The target was a DUF4361 domain-containing protein from Chryseobacterium.

Target sequence: MACSCTSQKKNDAYIKEIDHQVHLLDSGTGLKKETIISGIGDGEKDRTVFTVSLIYNPGQPEYIKIEKKIDADYTYNNQFYYINQKLVKAKIDRKSNTNSETDYSVEYYLQRNTCIETINEDPEKSDCRKIKADSETALLDVFPLLPGNLK

Starting binder: MYELLEFQLKMYLVVKDILEERMENNEISVEMVEEKKKQFEYGLKVADEALKEVDEIGDEELEDFKEFLEESKEELEEVIEKMEEYIRRNR

A model of the two together, with the target as the first chain:
Amino acid sequence: MACSCTSQKKNDAYIKEIDHQVHLLDSGTGLKKETIISGIGDGEKDRTVFTVSLIYNPGQPEYIKIEKKIDADYTYNNQFYYINQKLVKAKIDRKSNTNSETDYSVEYYLQRNTCIETINEDPEKSDCRKIKADSETALLDVFPLLPGNLK
Amino acid sequence: MYELLEFQLKMYLVVKDILEERMENNEISVEMVEEKKKQFEYGLKVADEALKEVDEIGDEELEDFKEFLEESKEELEEVIEKMEEYIRRNR
Repeated sequence: MACSCTSQKKNDAYIKEIDHQVHLLDSGTGLKKETIISGIGDGEKDRTVFTVSLIYNPGQPEYIKIEKKIDADYTYNNQFYYINQKLVKAKIDRKSNTNSETDYSVEYYLQRNTCIETINEDPEKSDCRKIKADSETALLDVFPLLPGNLK
Repeated sequence: MYELLEFQLKMYLVVKDILEERMENNEISVEMVEEKKKQFEYGLKVADEALKEVDEIGDEELEDFKEFLEESKEELEEVIEKMEEYIRRNR
């Protein structure tokens, strides 16, 4: 018979599907990676400040990953995962290159533009609206490269 | 079929929502809006051509896709007009 916990069970299945797609985008075969470098420098850089990469499987273009890296006093790596251009997962990693006490790592799961689960929350860095806004900027940055762009 | 085109247009509509919010808040440069307008004008052209093709076929199985194309075309036209307004007021 129908269970009163149907919406919680749907959230568990949703998170498992996200984890599956995240795994495929992180570790799968057949991935295409396109990178945009902001700033001055080349691949052997100490002058390249920002890189933005679009990662996806051409056979499943509705699942994409955008990786935004900043390499300065901190190594800052934002990984945004989208299903049909809607943010579903964000991984935020910050490592100090000179000071170890400010390292942190936080993960967000999103559904319908709302954070539904946060892992390893840092109160000073936990701002779902900011993470969503940052992911939208990343989409604007790679829009010309998105799978199926009509150019 | 038309699955790739539907995916492409959904990409445009998501970016449209982002652009509308940024323009309303004056948080986007005129140069970026000009570049996105060109990209959206191309998307509108492709949507319009696809709608004409679907109309000529007349297949009832394409009725949901036809409705999506009509809605998408209207939304793209609307945001392009908002982009033109934004460009004019920030010259």

All structures and binding outcomes described here came from computation, and none was measured.

The first trial made three edits to the starting binder, which served as the reference: Glu21 to Met, Arg22 to Lys and Phe40 to Ala. Predicted affinity was far lower. On helix 1, Glu21 had sat near the like charge of target Glu136, and Arg22 had hydrogen-bonded to target Thr137 and the Ala133 backbone. On helix 2, Phe40 had rested against target Phe143. The variant could not be placed reliably, and no single edit could be blamed.

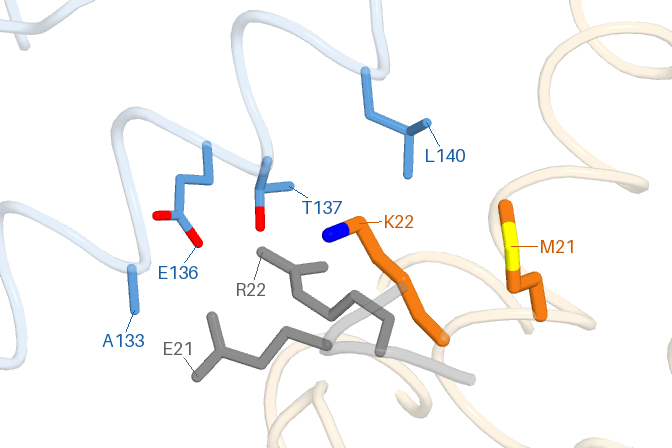
Arg22 to Lys and Glu21 to Met are shown near target Ala133, Glu136 and Thr137, with old side chains gray, new ones orange and target residues blue. In every panel, a dashed line is a polar contact in that particular model; the text follows the consensus of the predictions, so the two can differ.

Trial 2 changed Lys36 to Leu on helix 2, and the modelled interaction got stronger. Leucine gave up a hydrogen bond to the backbone of target Leu140 but kept the contact with Phe143. Binder Met11 and Gln39 gained contacts with target Asn149 and Pro144, respectively, while Phe7 and Leu19 lost some packing. An uncharged side chain probably suited this hydrophobic patch better. This design became the reference.

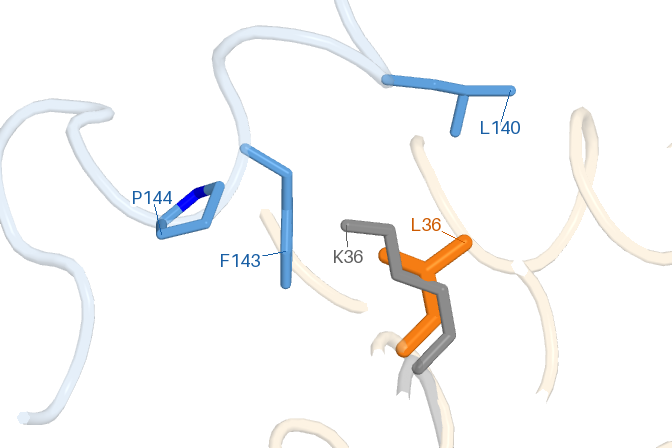
Lys36 to Leu is shown with target Leu140, Phe143 and Pro144.

Trial 3, Gly43 to Trp on helix 2, came out behind in the prediction. Glycine had only grazed target Leu150, and tryptophan merely brushed Pro147. The binder shifted, and its Gln8 traded a hydrogen bond to the backbone of target Gly148 for one to that of Pro147. The ring apparently disturbed the fit while adding little packing.

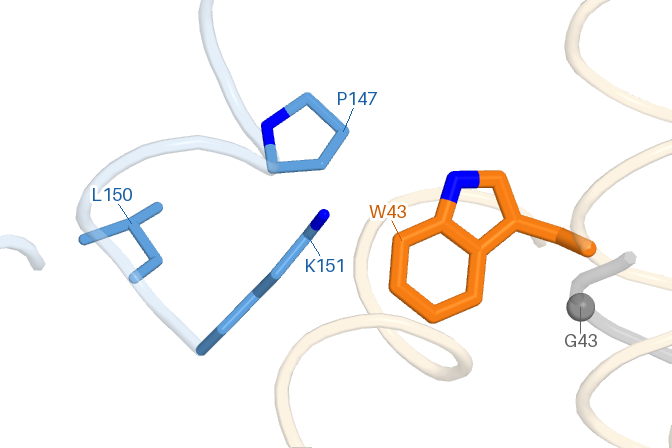
Gly43 to Trp appears beside target Pro147, Leu150 and Lys151.

Trial 4 combined Ile18 to Met on helix 1 with Val46 to Phe on helix 2. The pair was expected to reduce affinity. Residue 18 stayed against target Glu136 but exchanged Leu140 for Leu139, while residue 46 remained on target Leu150. Other contacts were gained, so the interface offered no clear explanation.

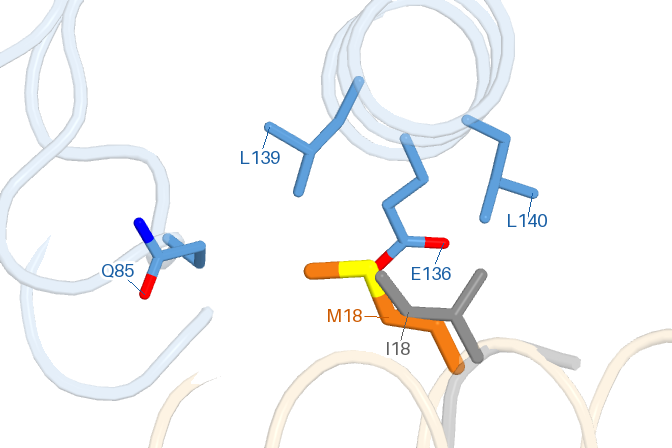
Ile18 to Met is drawn with target Glu136, Leu139 and Leu140.

In trial 5, Gln8 to Glu on helix 1 lowered predicted affinity. Glutamate still touched target Gly148 but lost the hydrogen bond to its backbone and the contact with Leu150. Glutamine's amide can donate a hydrogen bond, whereas a carboxylate cannot, and a charge was probably costly to bury against this loop.

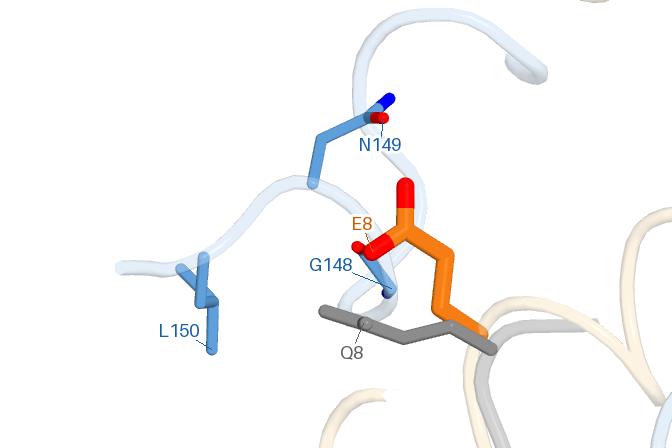
Gln8 to Glu is shown beside target Gly148, Asn149 and Leu150.

Trial 6 paired Ile18 to Leu with Gly43 to Asp and came out far behind in the prediction. Ile18 had lain against target Glu136 and Leu140, and Gly43 near target Leu150. No dependable arrangement emerged for the variant. Altered branching at 18 or a charge beside the target's leucine could have been responsible.

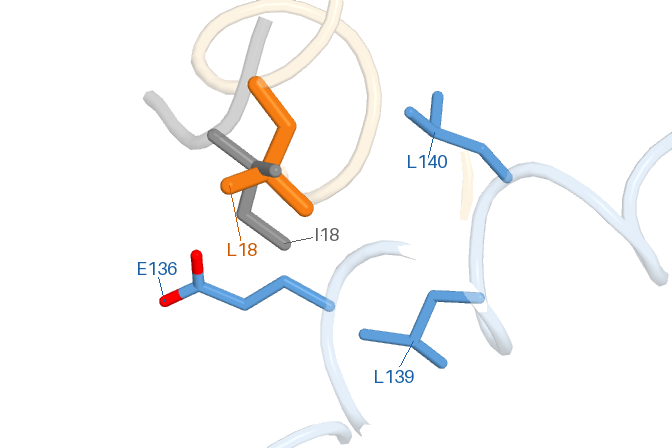
Ile18 to Leu appears with target Glu136, Leu139 and Leu140.

Trial 7 changed Phe7 to Trp on helix 1, which was expected to enhance affinity. Tryptophan kept the contacts with target Pro61 and Glu62, reached Pro147 and Gly148, and hydrogen-bonded to Asn84. The larger ring, which also carries a hydrogen-bond donor, seemed to bridge the target's loops better. The edit joined Leu36 in the reference.

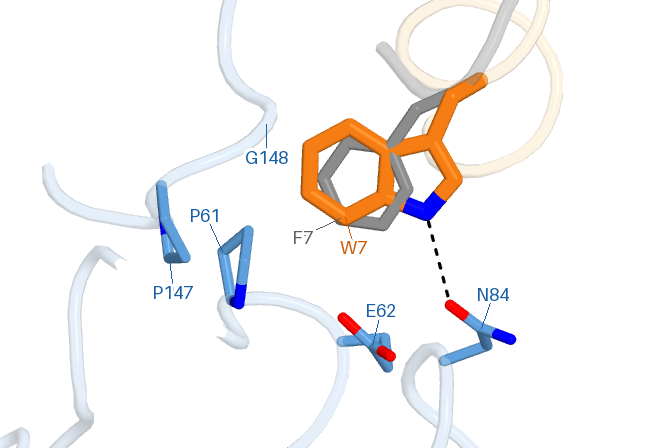
Phe7 to Trp is drawn among target Pro61, Glu62, Asn84, Pro147 and Gly148.

With Arg22 to Ala in trial 8, predicted affinity was about the same. Arginine's hydrogen bonds to target Ala133 and Thr137 and its salt bridge with Glu136 gave way to a faint contact with Leu140. The contacts did not explain why this cost so little. The reference kept Arg22.

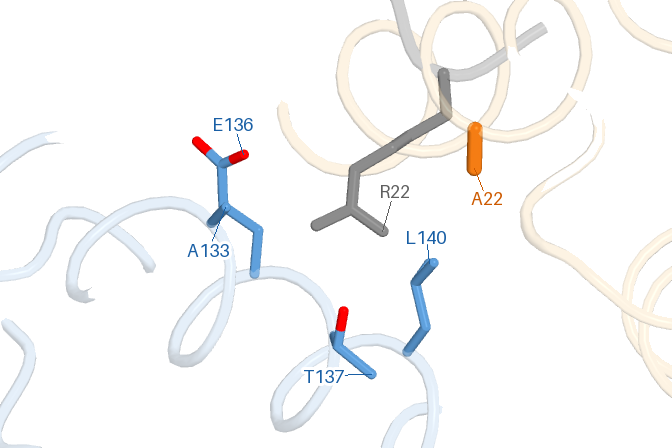
Arg22 to Ala is shown with target Ala133, Glu136, Thr137 and Leu140.

Trial 9 changed Met11 to His on helix 1, and the modelled interaction got much weaker. Methionine had nestled among target Gln85, Phe143, Leu146, Gly148 and Asn149. The variant had no reliable placement, but a polar, less flexible ring was plausibly a poor match for this partly hydrophobic site.

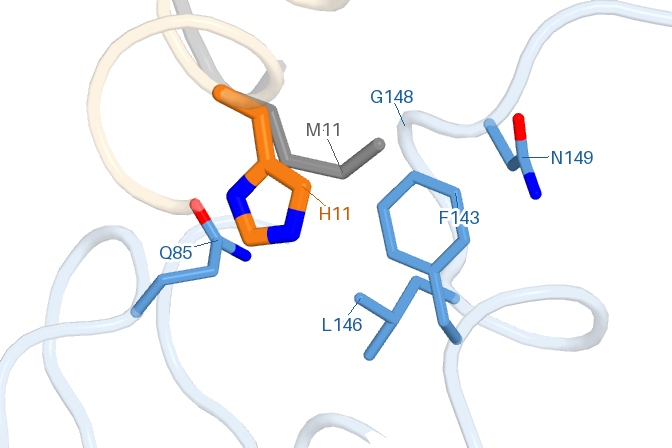
Met11 to His is laid onto the earlier design's pose, near target Gln85, Phe143 and Leu146.

Trial 10, Leu9 to Gly on helix 1, came out about level in the prediction and was not kept. Leucine had only skimmed target Leu150, and glycine made no lasting contact, suggesting a peripheral position. Binder Trp7 also lost its hydrogen bond to target Asn84, so that bond was probably dispensable.

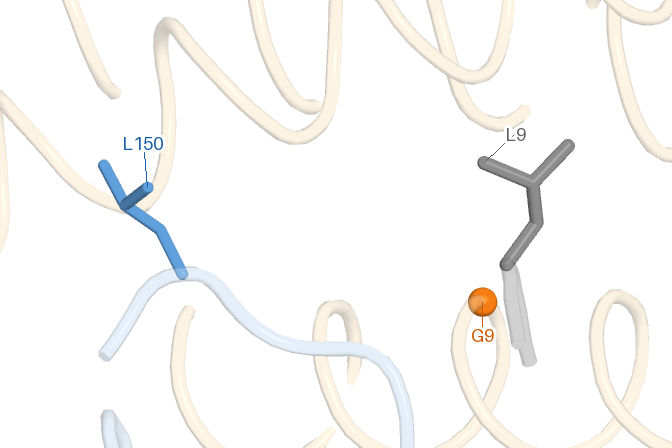
Leu9 to Gly appears near target Leu150.

Trial 11 combined Gln8 to Leu with Gln39 to Met on helix 2. Predicted affinity was higher, and both edits entered the reference. Leu8 gave up the hydrogen bond to target Gly148 and lay against Leu146, Gly148 and Asn149. Met39 lost a hydrogen bond to target Asn149 but touched Pro144 as well as Phe143. The binder shifted, and its Trp7 now bonded to the backbone of target Pro61 instead of Asn84. Nonpolar packing may have outweighed the lost bonds, though neither edit was tested alone.

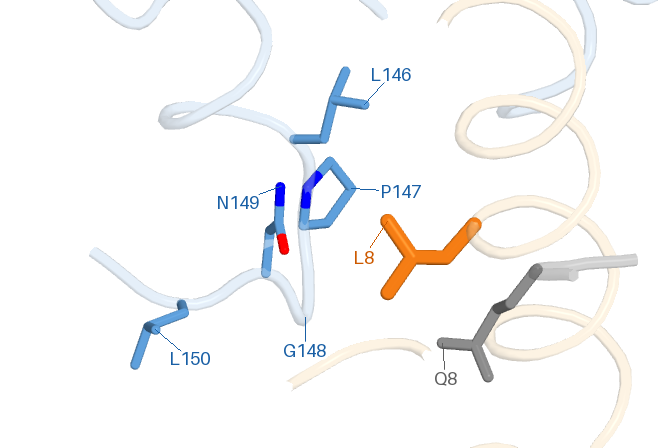
Gln8 to Leu is shown along the target loop from Leu146 to Leu150.

Trial 12 applied Arg22 to Ala to this new reference, and predicted affinity was far lower. The hydrogen bonds to target Ala133 and Thr137 disappeared. Binder Leu8 also lost contact with target Gly148 and Asn149, as did binder Met32 with target Leu140. The same edit had been neutral in trial 8, so the shifted binder perhaps depended more on arginine as an anchor.

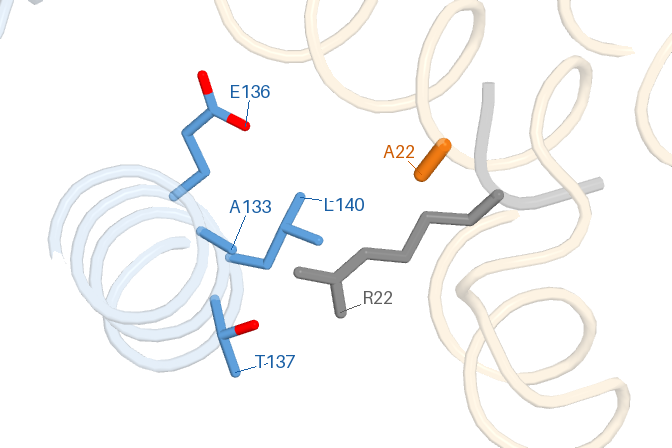
Arg22 to Ala is drawn beside target Ala133, Glu136, Thr137 and Leu140.

Trial 13 brought together Leu8 to Glu, Leu36 to Ile and Lys38 to Thr. The modelled interaction got much weaker. Glu8 touched target Gly148 and Leu150 but lost Leu146 and Asn149. On helix 2, Ile36 stayed on target Phe143, and residue 38 lost a marginal contact with target Leu150. Glutamate at 8 was a likely contributor, given trial 5, but its share could not be separated.

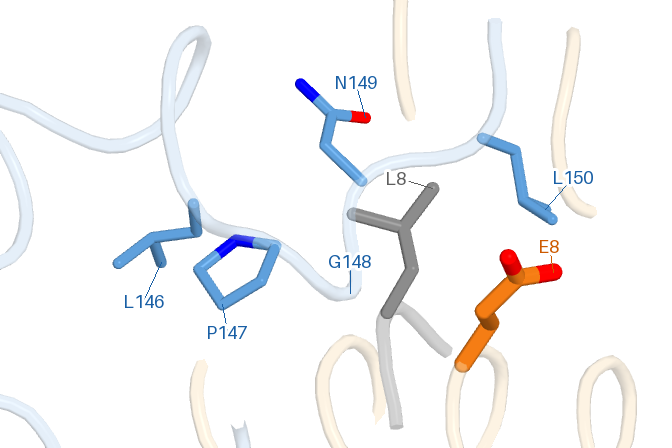
Leu8 to Glu appears with target Leu146, Gly148, Asn149 and Leu150.

In trial 14, Val14 to Leu on helix 1 left predicted affinity essentially unchanged. Leucine kept the contact with target Gln85 and also reached Leu139, but the extra packing brought no evident benefit. Val14 stayed in the reference.

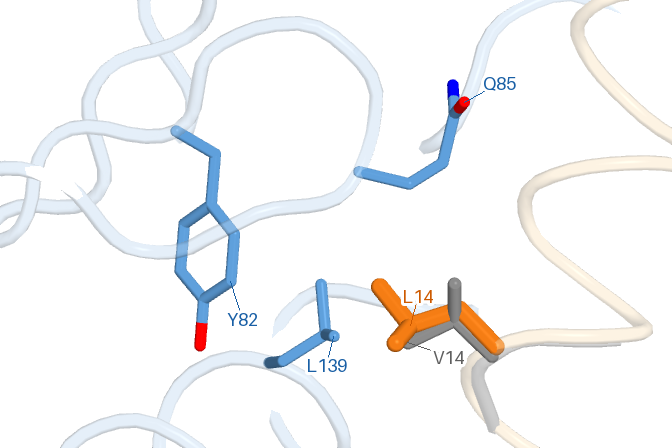
Val14 to Leu is shown with target Tyr82, Gln85 and Leu139.

Trial 15 made the edits Met11 to Trp, Met39 to Val and Phe40 to Val, and came out ahead in the prediction. Trp11 kept the contacts with target Gln85 and Leu146 and added Ile64, Tyr82 and Leu139. Val39 remained against target Phe143 and Pro144, whereas Val40 no longer reached Phe143. Binder Arg22 regained its salt bridge with target Glu136. Fuller packing around residue 11 may have helped, although the edits were not tested separately. All three passed into the reference.

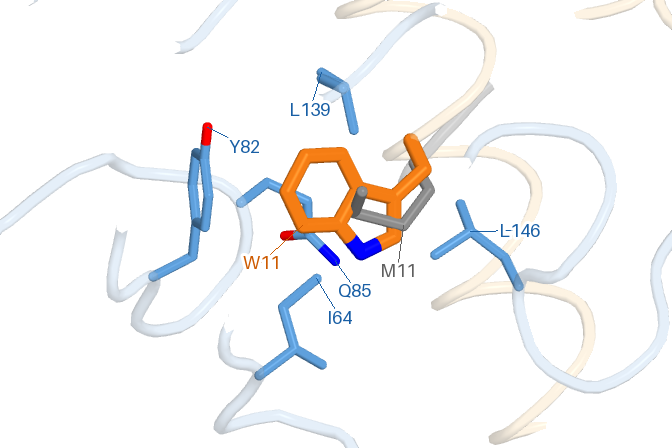
Met11 to Trp is drawn among target Ile64, Tyr82, Gln85, Leu139 and Leu146.

Trial 16, Arg22 to Leu, was expected to reduce affinity greatly. Arginine had bonded to target Ala133, Glu136 and Thr137, and the variant could not be positioned with confidence. Leucine's side chain offers neither charge nor hydrogen-bond donors, which probably mattered in this reference.

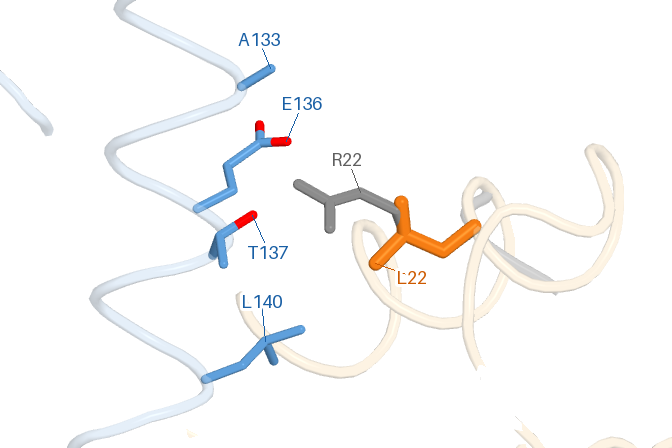
Arg22 to Leu is laid onto the earlier design's pose, beside target Ala133, Glu136 and Thr137.

The best design overall came from trial 15, with a confidently modelled interface and far higher predicted affinity than the start. Its net edits were Phe7 to Trp, Gln8 to Leu, Met11 to Trp, Lys36 to Leu, Gln39 to Val and Phe40 to Val.

Final binder: MYELLEWLLKWYLVVKDILEERMENNEISVEMVEELKKVVEYGLKVADEALKEVDEIGDEELEDFKEFLEESKEELEEVIEKMEEYIRRNR

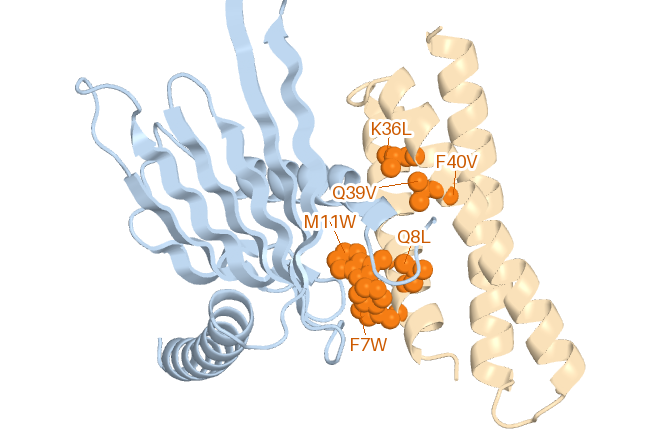
The whole final complex is shown with the target pale blue, the binder pale orange and side chains that differ from the start as orange spheres.

Against this target, the predictions favored a largely hydrophobic binder face with a polar anchor. On helix 1, that meant tryptophan at 7 between target Pro61 and Pro147. As parts of combined edits, it also meant leucine at 8 along the target's Leu146 loop and tryptophan at 11 reaching target Ile64, Tyr82 and Leu139. Binder Val15 and Ile18, with aliphatic side chains at 36 and 39 on helix 2, covered the target patch around Leu140 and Phe143. Arginine at 22 supplied the anchor to target Ala133, Glu136 and Thr137, dispensable in an earlier design but costly to replace in later ones. The predictions disfavored glutamate at 8, histidine at 11 and tryptophan at 43, along with both combinations that replaced Ile18.